Reading a nanobody interface one substitution at a time

The surface this nanobody covers is mostly helical, with a loop at its edge, on a DUF5133 domain-containing protein from Streptomyces. It mixes greasy patches, acidic side chains and a few positive charges, so the binder has to match different chemistry at different points. Every structure and outcome described here is computed, and no binding has been measured in the laboratory.

Target sequence: MLPDPHTLRHHLAHFRDLRRRTLTAPHDPALRARYEDAGYTLCVLLGHRAVHRALTAAEQLVSAHRPGGPPQLAGPEAGT
Starting nanobody sequence: QVQLVESGGGLVQAGGSLRLSCAASGITSDIAISAWYRQDPGKQRALVARIKSDGSTNYDDSVKGRFTISRDNAKNTVHLQMNSLKPEDTAVYYCNAWEGEEMELYWGQGTQVTVSS

Residues are numbered sequentially along each chain shown. On the target, Tyr40 sits near the middle of the site. Glu36 and Asp37 supply negative charge, Arg32 and Arg49 supply positive charge, and Tyr35, Cys43, Val44, Ala50 and Val51 offer less polar surface. In the starting nanobody, Ile33 in the first binding loop (CDR1) and Arg50 in the second (CDR2) rest against Tyr40, while Lys52, also in CDR2, forms a salt bridge with Asp37. The third loop (CDR3) contributes the most, running from Asn96 to Tyr106. This start is the first working design, and each new design is compared with the working design of the moment.

The first design changes two CDR3 residues, Trp98 to Pro and Gly100 to Val. Trp98 lies against the target's Gly39, Tyr40 and Cys43, and the backbone of Gly100 hydrogen-bonds to the target's Arg32. Predicted binding affinity following Trp98 to Pro with Gly100 to Val turns out far lower. The model gives no dependable placement for the new side chains, so no contacts can be read from it. One likely factor is that proline is small and rigid, a poor stand-in for a broad aromatic ring. The working design stays as it was.

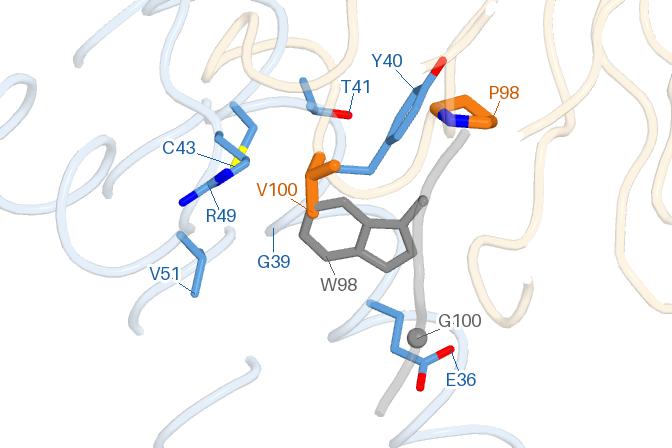
Trp98 to Pro and Gly100 to Val laid onto the earlier design's pose, with the old side chains gray, the new ones orange, and target residues including Glu36, Tyr40, Cys43 and Val51 blue. These views use one predicted model apiece and draw its polar contacts as dashes; the discussion ignores those that don't recur across predictions.

The next design makes three CDR3 substitutions: Asn96 to Tyr, Trp98 to His and Met103 to Lys. Asn96 hydrogen-bonds to the target's Tyr40 and packs against it, Trp98 has the contacts already described, and Met103 nestles between Tyr35 and Val51 while pairing backbone to backbone with Val51. The computed verdict on Asn96 to Tyr, Trp98 to His and Met103 to Lys is strongly reduced binding. Again the placement is too uncertain to list new contacts. Lysine probably brings an unwelcome charge to the greasy spot that methionine fills, though the three changes cannot be separated. None is kept.

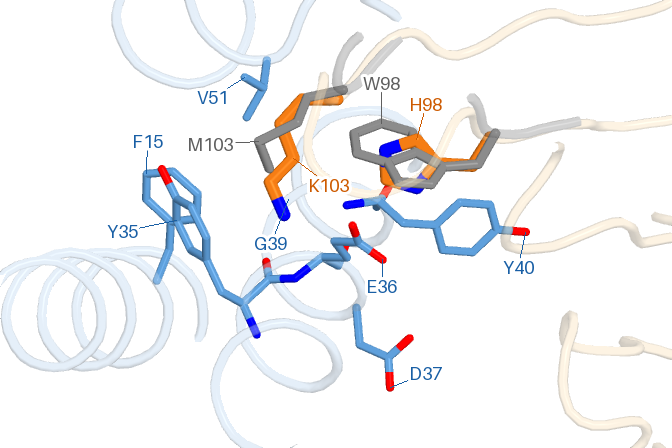
Met103 to Lys and Trp98 to His laid onto the earlier design's pose, near the target's Tyr35, Tyr40 and Val51.

Now Trp98 changes alone, to Leu. The tryptophan still spans Gly39, Tyr40 and Cys43 of the target. The predicted affinity conferred by Trp98 to Leu exceeds that of the working design. Leu98 holds on to Tyr40 and reaches Glu36, giving up Gly39 and Cys43. Nearby, Ala32 now meets Glu36, and both Ile33 and Lys52 pack on Asp37, while Gln44 in the framework loses its contacts with the target's Met1. A plausible reading is that a smaller nonpolar side chain keeps the greasy contact and lets its neighbors settle closer. Leu98 is carried forward.

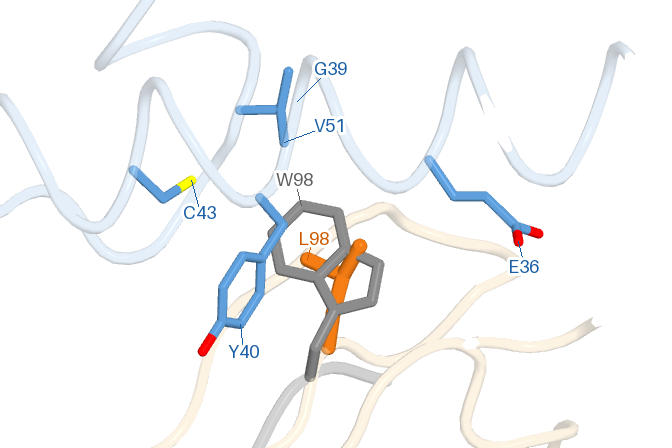
Trp98 to Leu, with the target's Glu36, Gly39, Tyr40, Cys43 and Val51.

Two neighbors in CDR3 change next: Glu104 to Val and Leu105 to Met. Glu104 packs against the target's Ala50. Leu105 covers Tyr40, Cys43 and Val44, and its backbone pairs with that of Arg49. It is through Glu104 to Val and Leu105 to Met that the binder is modified, and its predicted affinity for the target rises. Val104 still sits on Ala50. Met105 leaves Val44 but packs on Arg49, and its backbone gains a further hydrogen bond to that residue. Valine's lack of charge probably suits small, nonpolar Ala50, but this design does not show which change matters. Both are carried forward.

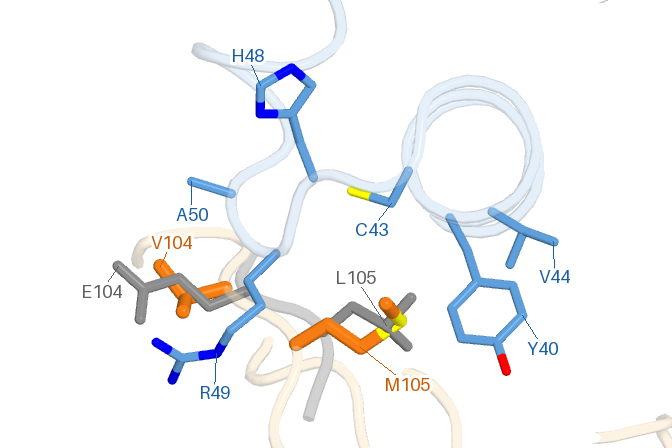
Leu105 to Met and Glu104 to Val, beside the target's Tyr40, Cys43, Arg49 and Ala50.

Three more CDR3 residues are then replaced: Gly100 to Glu, Met105 to Glu and Tyr106 to Lys. Gly100 offers its backbone to the target's Arg32, Met105 covers Tyr40, Cys43 and Arg49, and Tyr106 lies on Arg49. The interface with the target after Gly100 to Glu, Met105 to Glu and Tyr106 to Lys is plausibly far less stable, by the model's estimate. No reliable contacts can be assigned to the new side chains. Glutamate likely fits badly where methionine rested on Tyr40 and Cys43, and lysine brings a positive charge toward Arg49. All three are dropped.

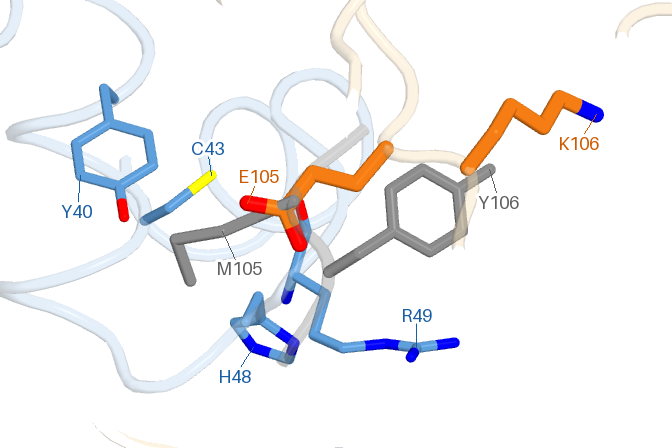
Met105 to Glu and Tyr106 to Lys, near the target's Tyr40, Cys43 and Arg49.

A single substitution, Val104 to Glu, restores the original residue at a position where valine rests on the target's Ala50. As a variant of the working design, Val104 to Glu is predicted to be a weaker binder of the target. Glu104 packs on the same Ala50, so the list of contacts does not explain the loss. The likely difference is polarity, since a charged side chain gains little from lying against alanine. Val104 stays.

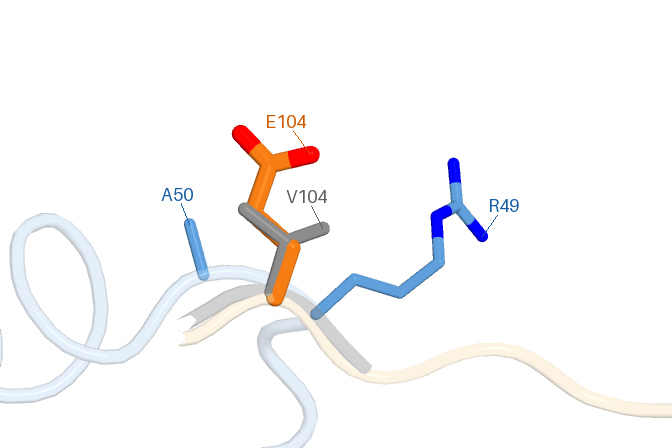
Val104 to Glu, with the target's Arg49 and Ala50.

Attention moves to CDR1 with Ile33 to His. Ile33 now touches Glu36, Asp37 and Tyr40 of the target. Predicted binding affinity following Ile33 to His turns out lower. His33 keeps Asp37 and Tyr40 but not Glu36, and Arg50 no longer packs on Tyr40. Histidine gives up nonpolar contact here without gaining a hydrogen bond in exchange, which may account for the loss. Ile33 remains.

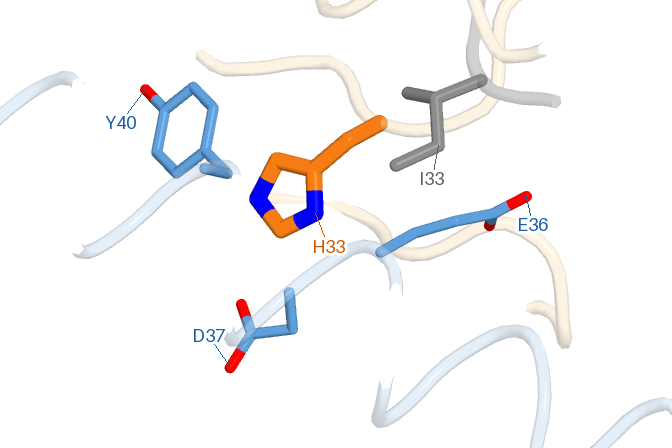
Ile33 to His, facing the target's Glu36, Asp37 and Tyr40.

Three positions change together in the following design: Ile33 to Thr in CDR1, Ser53 to Arg in CDR2 and Met105 to Leu in CDR3. Before the change, Ile33 packs as just described, Ser53 hydrogen-bonds to the target's Glu36, and Met105 lies over Tyr40, Cys43 and Arg49. The modelled verdict on Ile33 to Thr, Ser53 to Arg and Met105 to Leu is improved binding. Thr33 hydrogen-bonds to Asp37 and still packs on Asp37 and Tyr40. Arg53 forms a salt bridge with Glu36, though it also sits near the like charge of the target's Arg32. Leu105 keeps every contact methionine had. Tyr37 and Gly100 lose hydrogen bonds to Tyr40 and Arg32, while Arg50 gains one to Thr41. The new polar partners for the acidic patch may help, but credit cannot be divided. All three are carried forward.

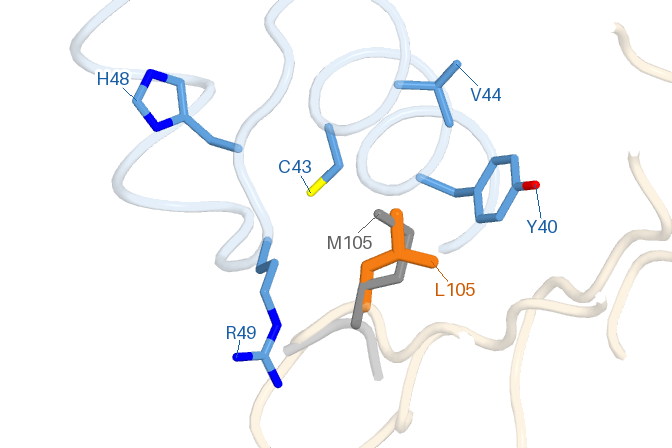
Met105 to Leu, over the target's Tyr40, Cys43, Val44 and Arg49.

The next design combines Ala32 to Val in CDR1, Asp54 to Arg in CDR2 and Val104 to Ala in CDR3. Ala32 touches the target's Glu36, Asp54 packs on Ala33, and Val104 now covers both Arg49 and Ala50. The predicted affinity conferred by Ala32 to Val, Asp54 to Arg and Val104 to Ala trails that of the working design by a wide margin. Val32 and Arg54 keep their partners, but Ala104 has only a slight contact with Arg49, and the hydrogen bonds from Thr33 to Asp37 and from Arg50 to Thr41 disappear. Alanine is probably too small to fill valine's place, though the other two changes may contribute. None is kept.

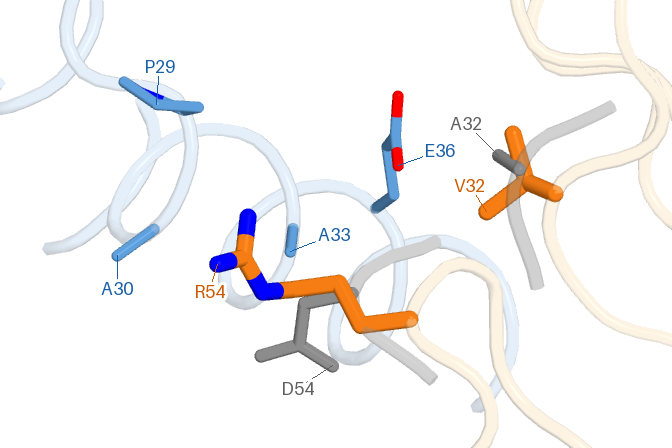
Asp54 to Arg and Ala32 to Val, near the target's Ala33 and Glu36.

Ala32 to Arg is tried alone, at the spot where alanine makes a small contact with the target's Glu36. It is through Ala32 to Arg that the binder is modified, and its predicted affinity for the target falls sharply. On paper the contacts look richer: the binder's Arg32 forms a salt bridge with Glu36, Thr33 bonds to the backbone of Asp37, and Arg50 packs on Asp37. The new arginine also lies near the target's own Arg32, but so does Arg53, and the contacts do not explain so large a loss. Ala32 stays.

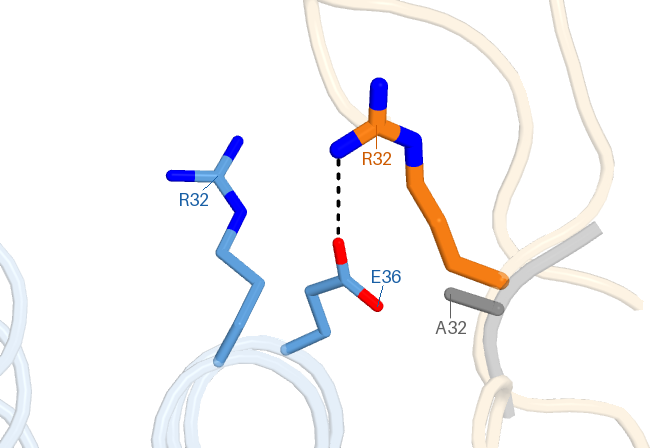
Ala32 to Arg, with the target's Arg32 and Glu36.

In CDR2, Arg53 to Ser removes the side chain that pairs with the target's Glu36 and sits close to Arg32. The interface with the target after Arg53 to Ser is plausibly as stable as before, according to the prediction. Ser53 hydrogen-bonds to Glu36, Lys52 touches Ala33, and the backbone of Gly100 regains its bond to Arg32. Arginine's attraction to Glu36 may be largely offset by repulsion from Arg32. With no gain to keep, Arg53 remains.

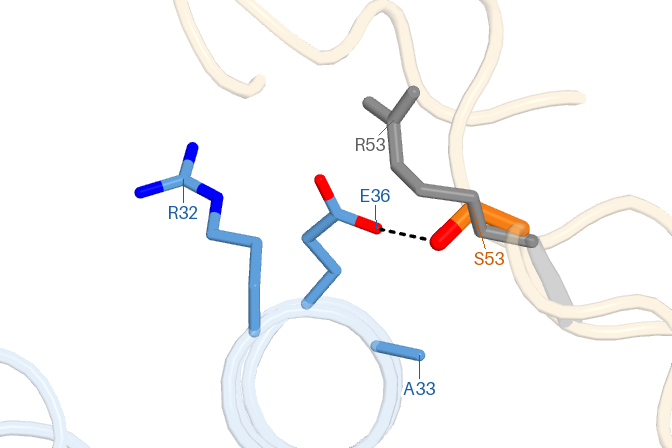
Arg53 to Ser, beside the target's Arg32, Ala33 and Glu36.

Gly100 to Ser follows in CDR3, where glycine makes only a marginal contact with the target's Glu36. As a variant of the working design, Gly100 to Ser is predicted to be an equally effective binder of the target. The backbone of Ser100 hydrogen-bonds to Arg32, while Arg53 no longer packs on Glu36. Serine is small enough to be tolerated here, and its side chain adds no listed contact of its own. Gly100 remains.

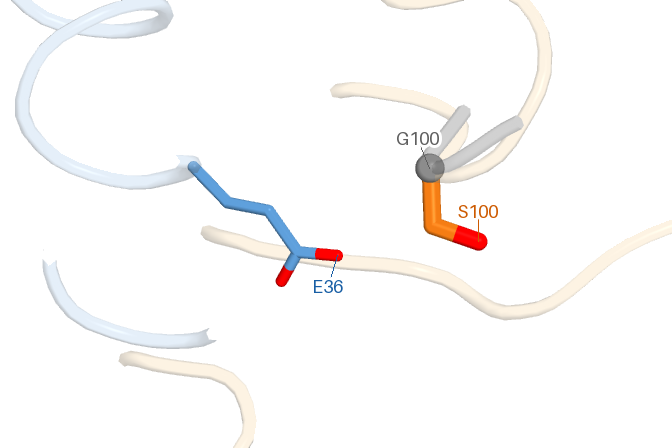
Gly100 to Ser, with the target's Glu36.

Two adjacent CDR1 residues change next, Ala32 to Arg and Thr33 to Ile. Ala32 touches the target's Glu36, and Thr33 bonds to Asp37 while packing on Asp37 and Tyr40. Predicted binding affinity following Ala32 to Arg with Thr33 to Ile turns out far lower. Arg32 again forms a salt bridge with Glu36, and Ile33 packs on Glu36, Asp37 and Tyr40 but cannot replace threonine's hydrogen bond. Because Ala32 to Arg is already very costly alone, the share owed to isoleucine stays unknown. Neither is kept.

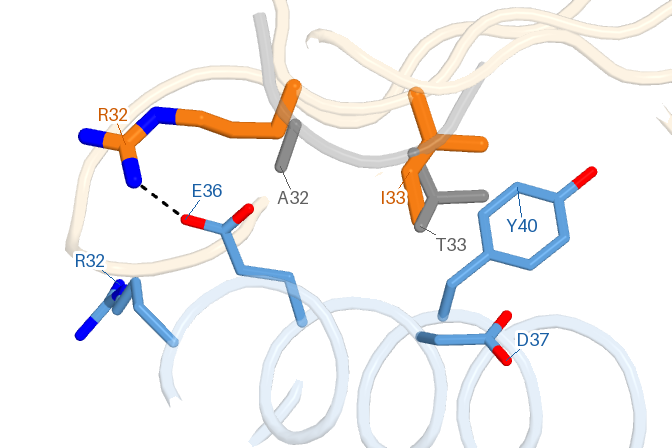
Thr33 to Ile and Ala32 to Arg, near the target's Arg32, Glu36, Asp37 and Tyr40.

Back in CDR3, one design joins Asn96 to Val, Gly100 to Arg and Leu105 to Trp. Asn96 bonds to and packs on the target's Tyr40, Gly100 grazes Glu36, and Leu105 covers Tyr40, Cys43 and Arg49. The predicted verdict on Asn96 to Val, Gly100 to Arg and Leu105 to Trp is strongly reduced binding. The new contacts cannot be placed with any trust. Valine's side chain cannot form a hydrogen bond, and tryptophan is much bulkier than leucine; either may hurt, but the group hides which. All three are dropped.

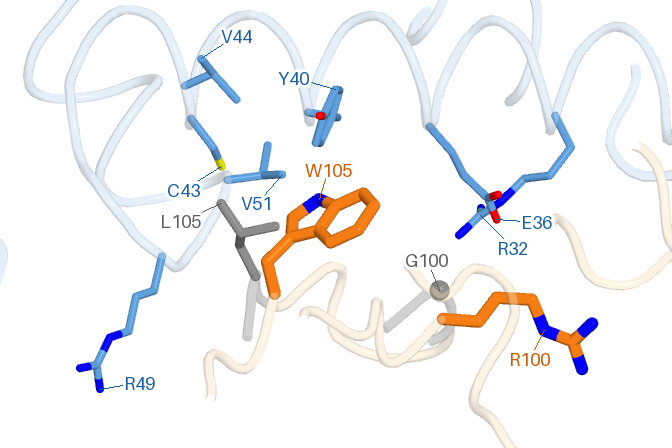
Leu105 to Trp and Gly100 to Arg, near the target's Arg32, Glu36, Tyr40, Cys43 and Arg49.

Arg53 to Ser and Gly100 to Ser, already seen singly, now appear together. Arg53 holds Glu36 of the target by charge, and Gly100 makes its marginal contact there. The predicted affinity conferred by Arg53 to Ser with Gly100 to Ser equals that of the working design. Ser53 hydrogen-bonds to Glu36, and the backbone of Ser100 bonds to Arg32. Small polar residues seem acceptable at both places at once. The working design is unchanged.

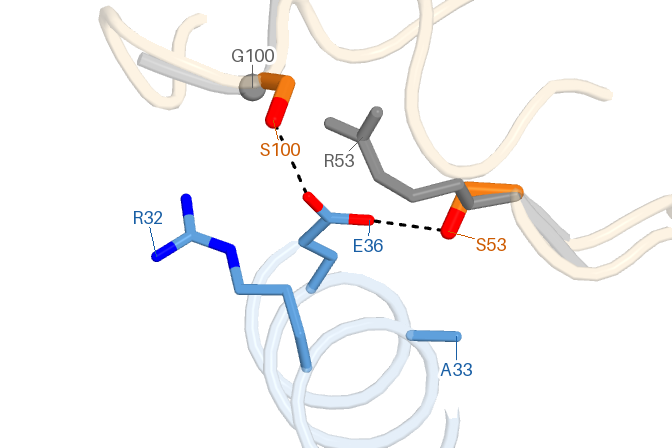
Arg53 to Ser and Gly100 to Ser, with the target's Arg32, Ala33 and Glu36.

The last design takes Arg53 to Leu, again replacing the salt bridge to the target's Glu36. It is through Arg53 to Leu that the binder is modified, and its predicted affinity for the target holds steady. Leu53 packs on Ala33 instead, Lys52 forms a salt bridge with Asp37, and the backbone of Gly100 bonds to Arg32. Contacts made by these neighbors may compensate for the lost charge pair. Arg53 is retained.

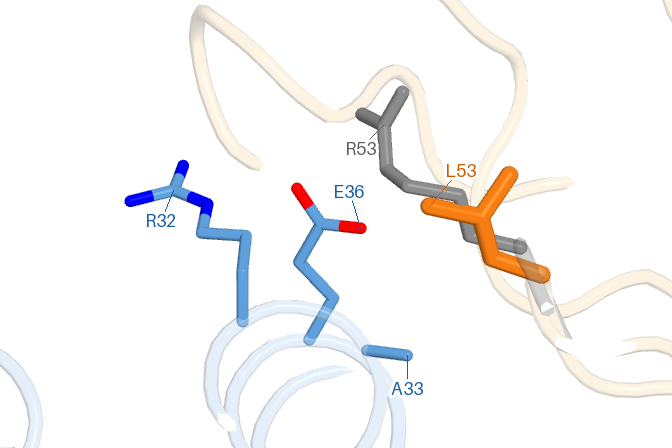
Arg53 to Leu, beside the target's Arg32, Ala33 and Glu36.

The best design overall is therefore the one that brought in Thr33, Arg53 and Leu105 on top of Leu98 and Val104. Position 105 is back to its original leucine, so four residues differ from the start. It is predicted to bind far more strongly than the starting nanobody.

Best design sequence: QVQLVESGGGLVQAGGSLRLSCAASGITSDIATSAWYRQDPGKQRALVARIKRDGSTNYDDSVKGRFTISRDNAKNTVHLQMNSLKPEDTAVYYCNALEGEEMVLYWGQGTQVTVSS

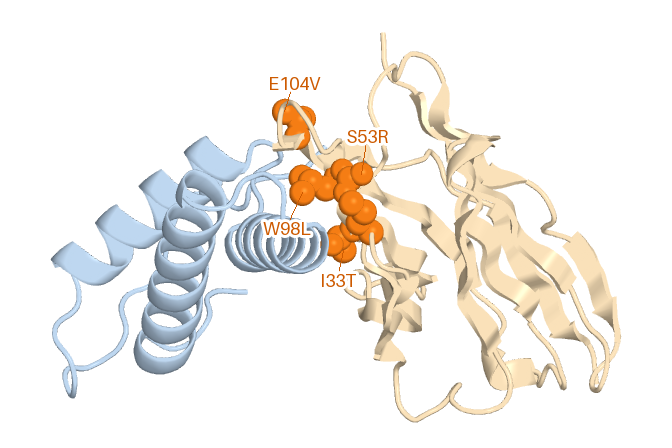
The whole final complex, with the target pale blue, the binder pale orange, and the side chains that differ from the start shown as orange spheres.

What the predictions favor for this target is a CDR3 that lays uncharged, well-sized side chains over its less polar surface. At 98, leucine against Tyr40 is preferred to tryptophan; proline and histidine appear only in failed groups. At 104, valine beside Ala50 is preferred to glutamate, and alanine may be too small. At 105, leucine and methionine both occur in improved designs, while glutamate and tryptophan occur only in failed groups. Asn96 and Met103 keep useful contacts with Tyr40 and with Tyr35 and Val51, but their replacements were never tested alone.

Toward the acidic patch, threonine at 33 is a promising partner for Asp37, though its benefit is not isolated; histidine there is weaker than isoleucine. Position 32 should stay small: arginine is strongly disfavored, even with a salt bridge to Glu36. Position 53 is permissive, accepting arginine, serine or leucine about equally, and position 100 accepts glycine or serine, with larger residues seen only in failed groups. The broader caution is that an added charge pair does not guarantee a better predicted binder, and that charge over the greasy parts of this surface is best avoided.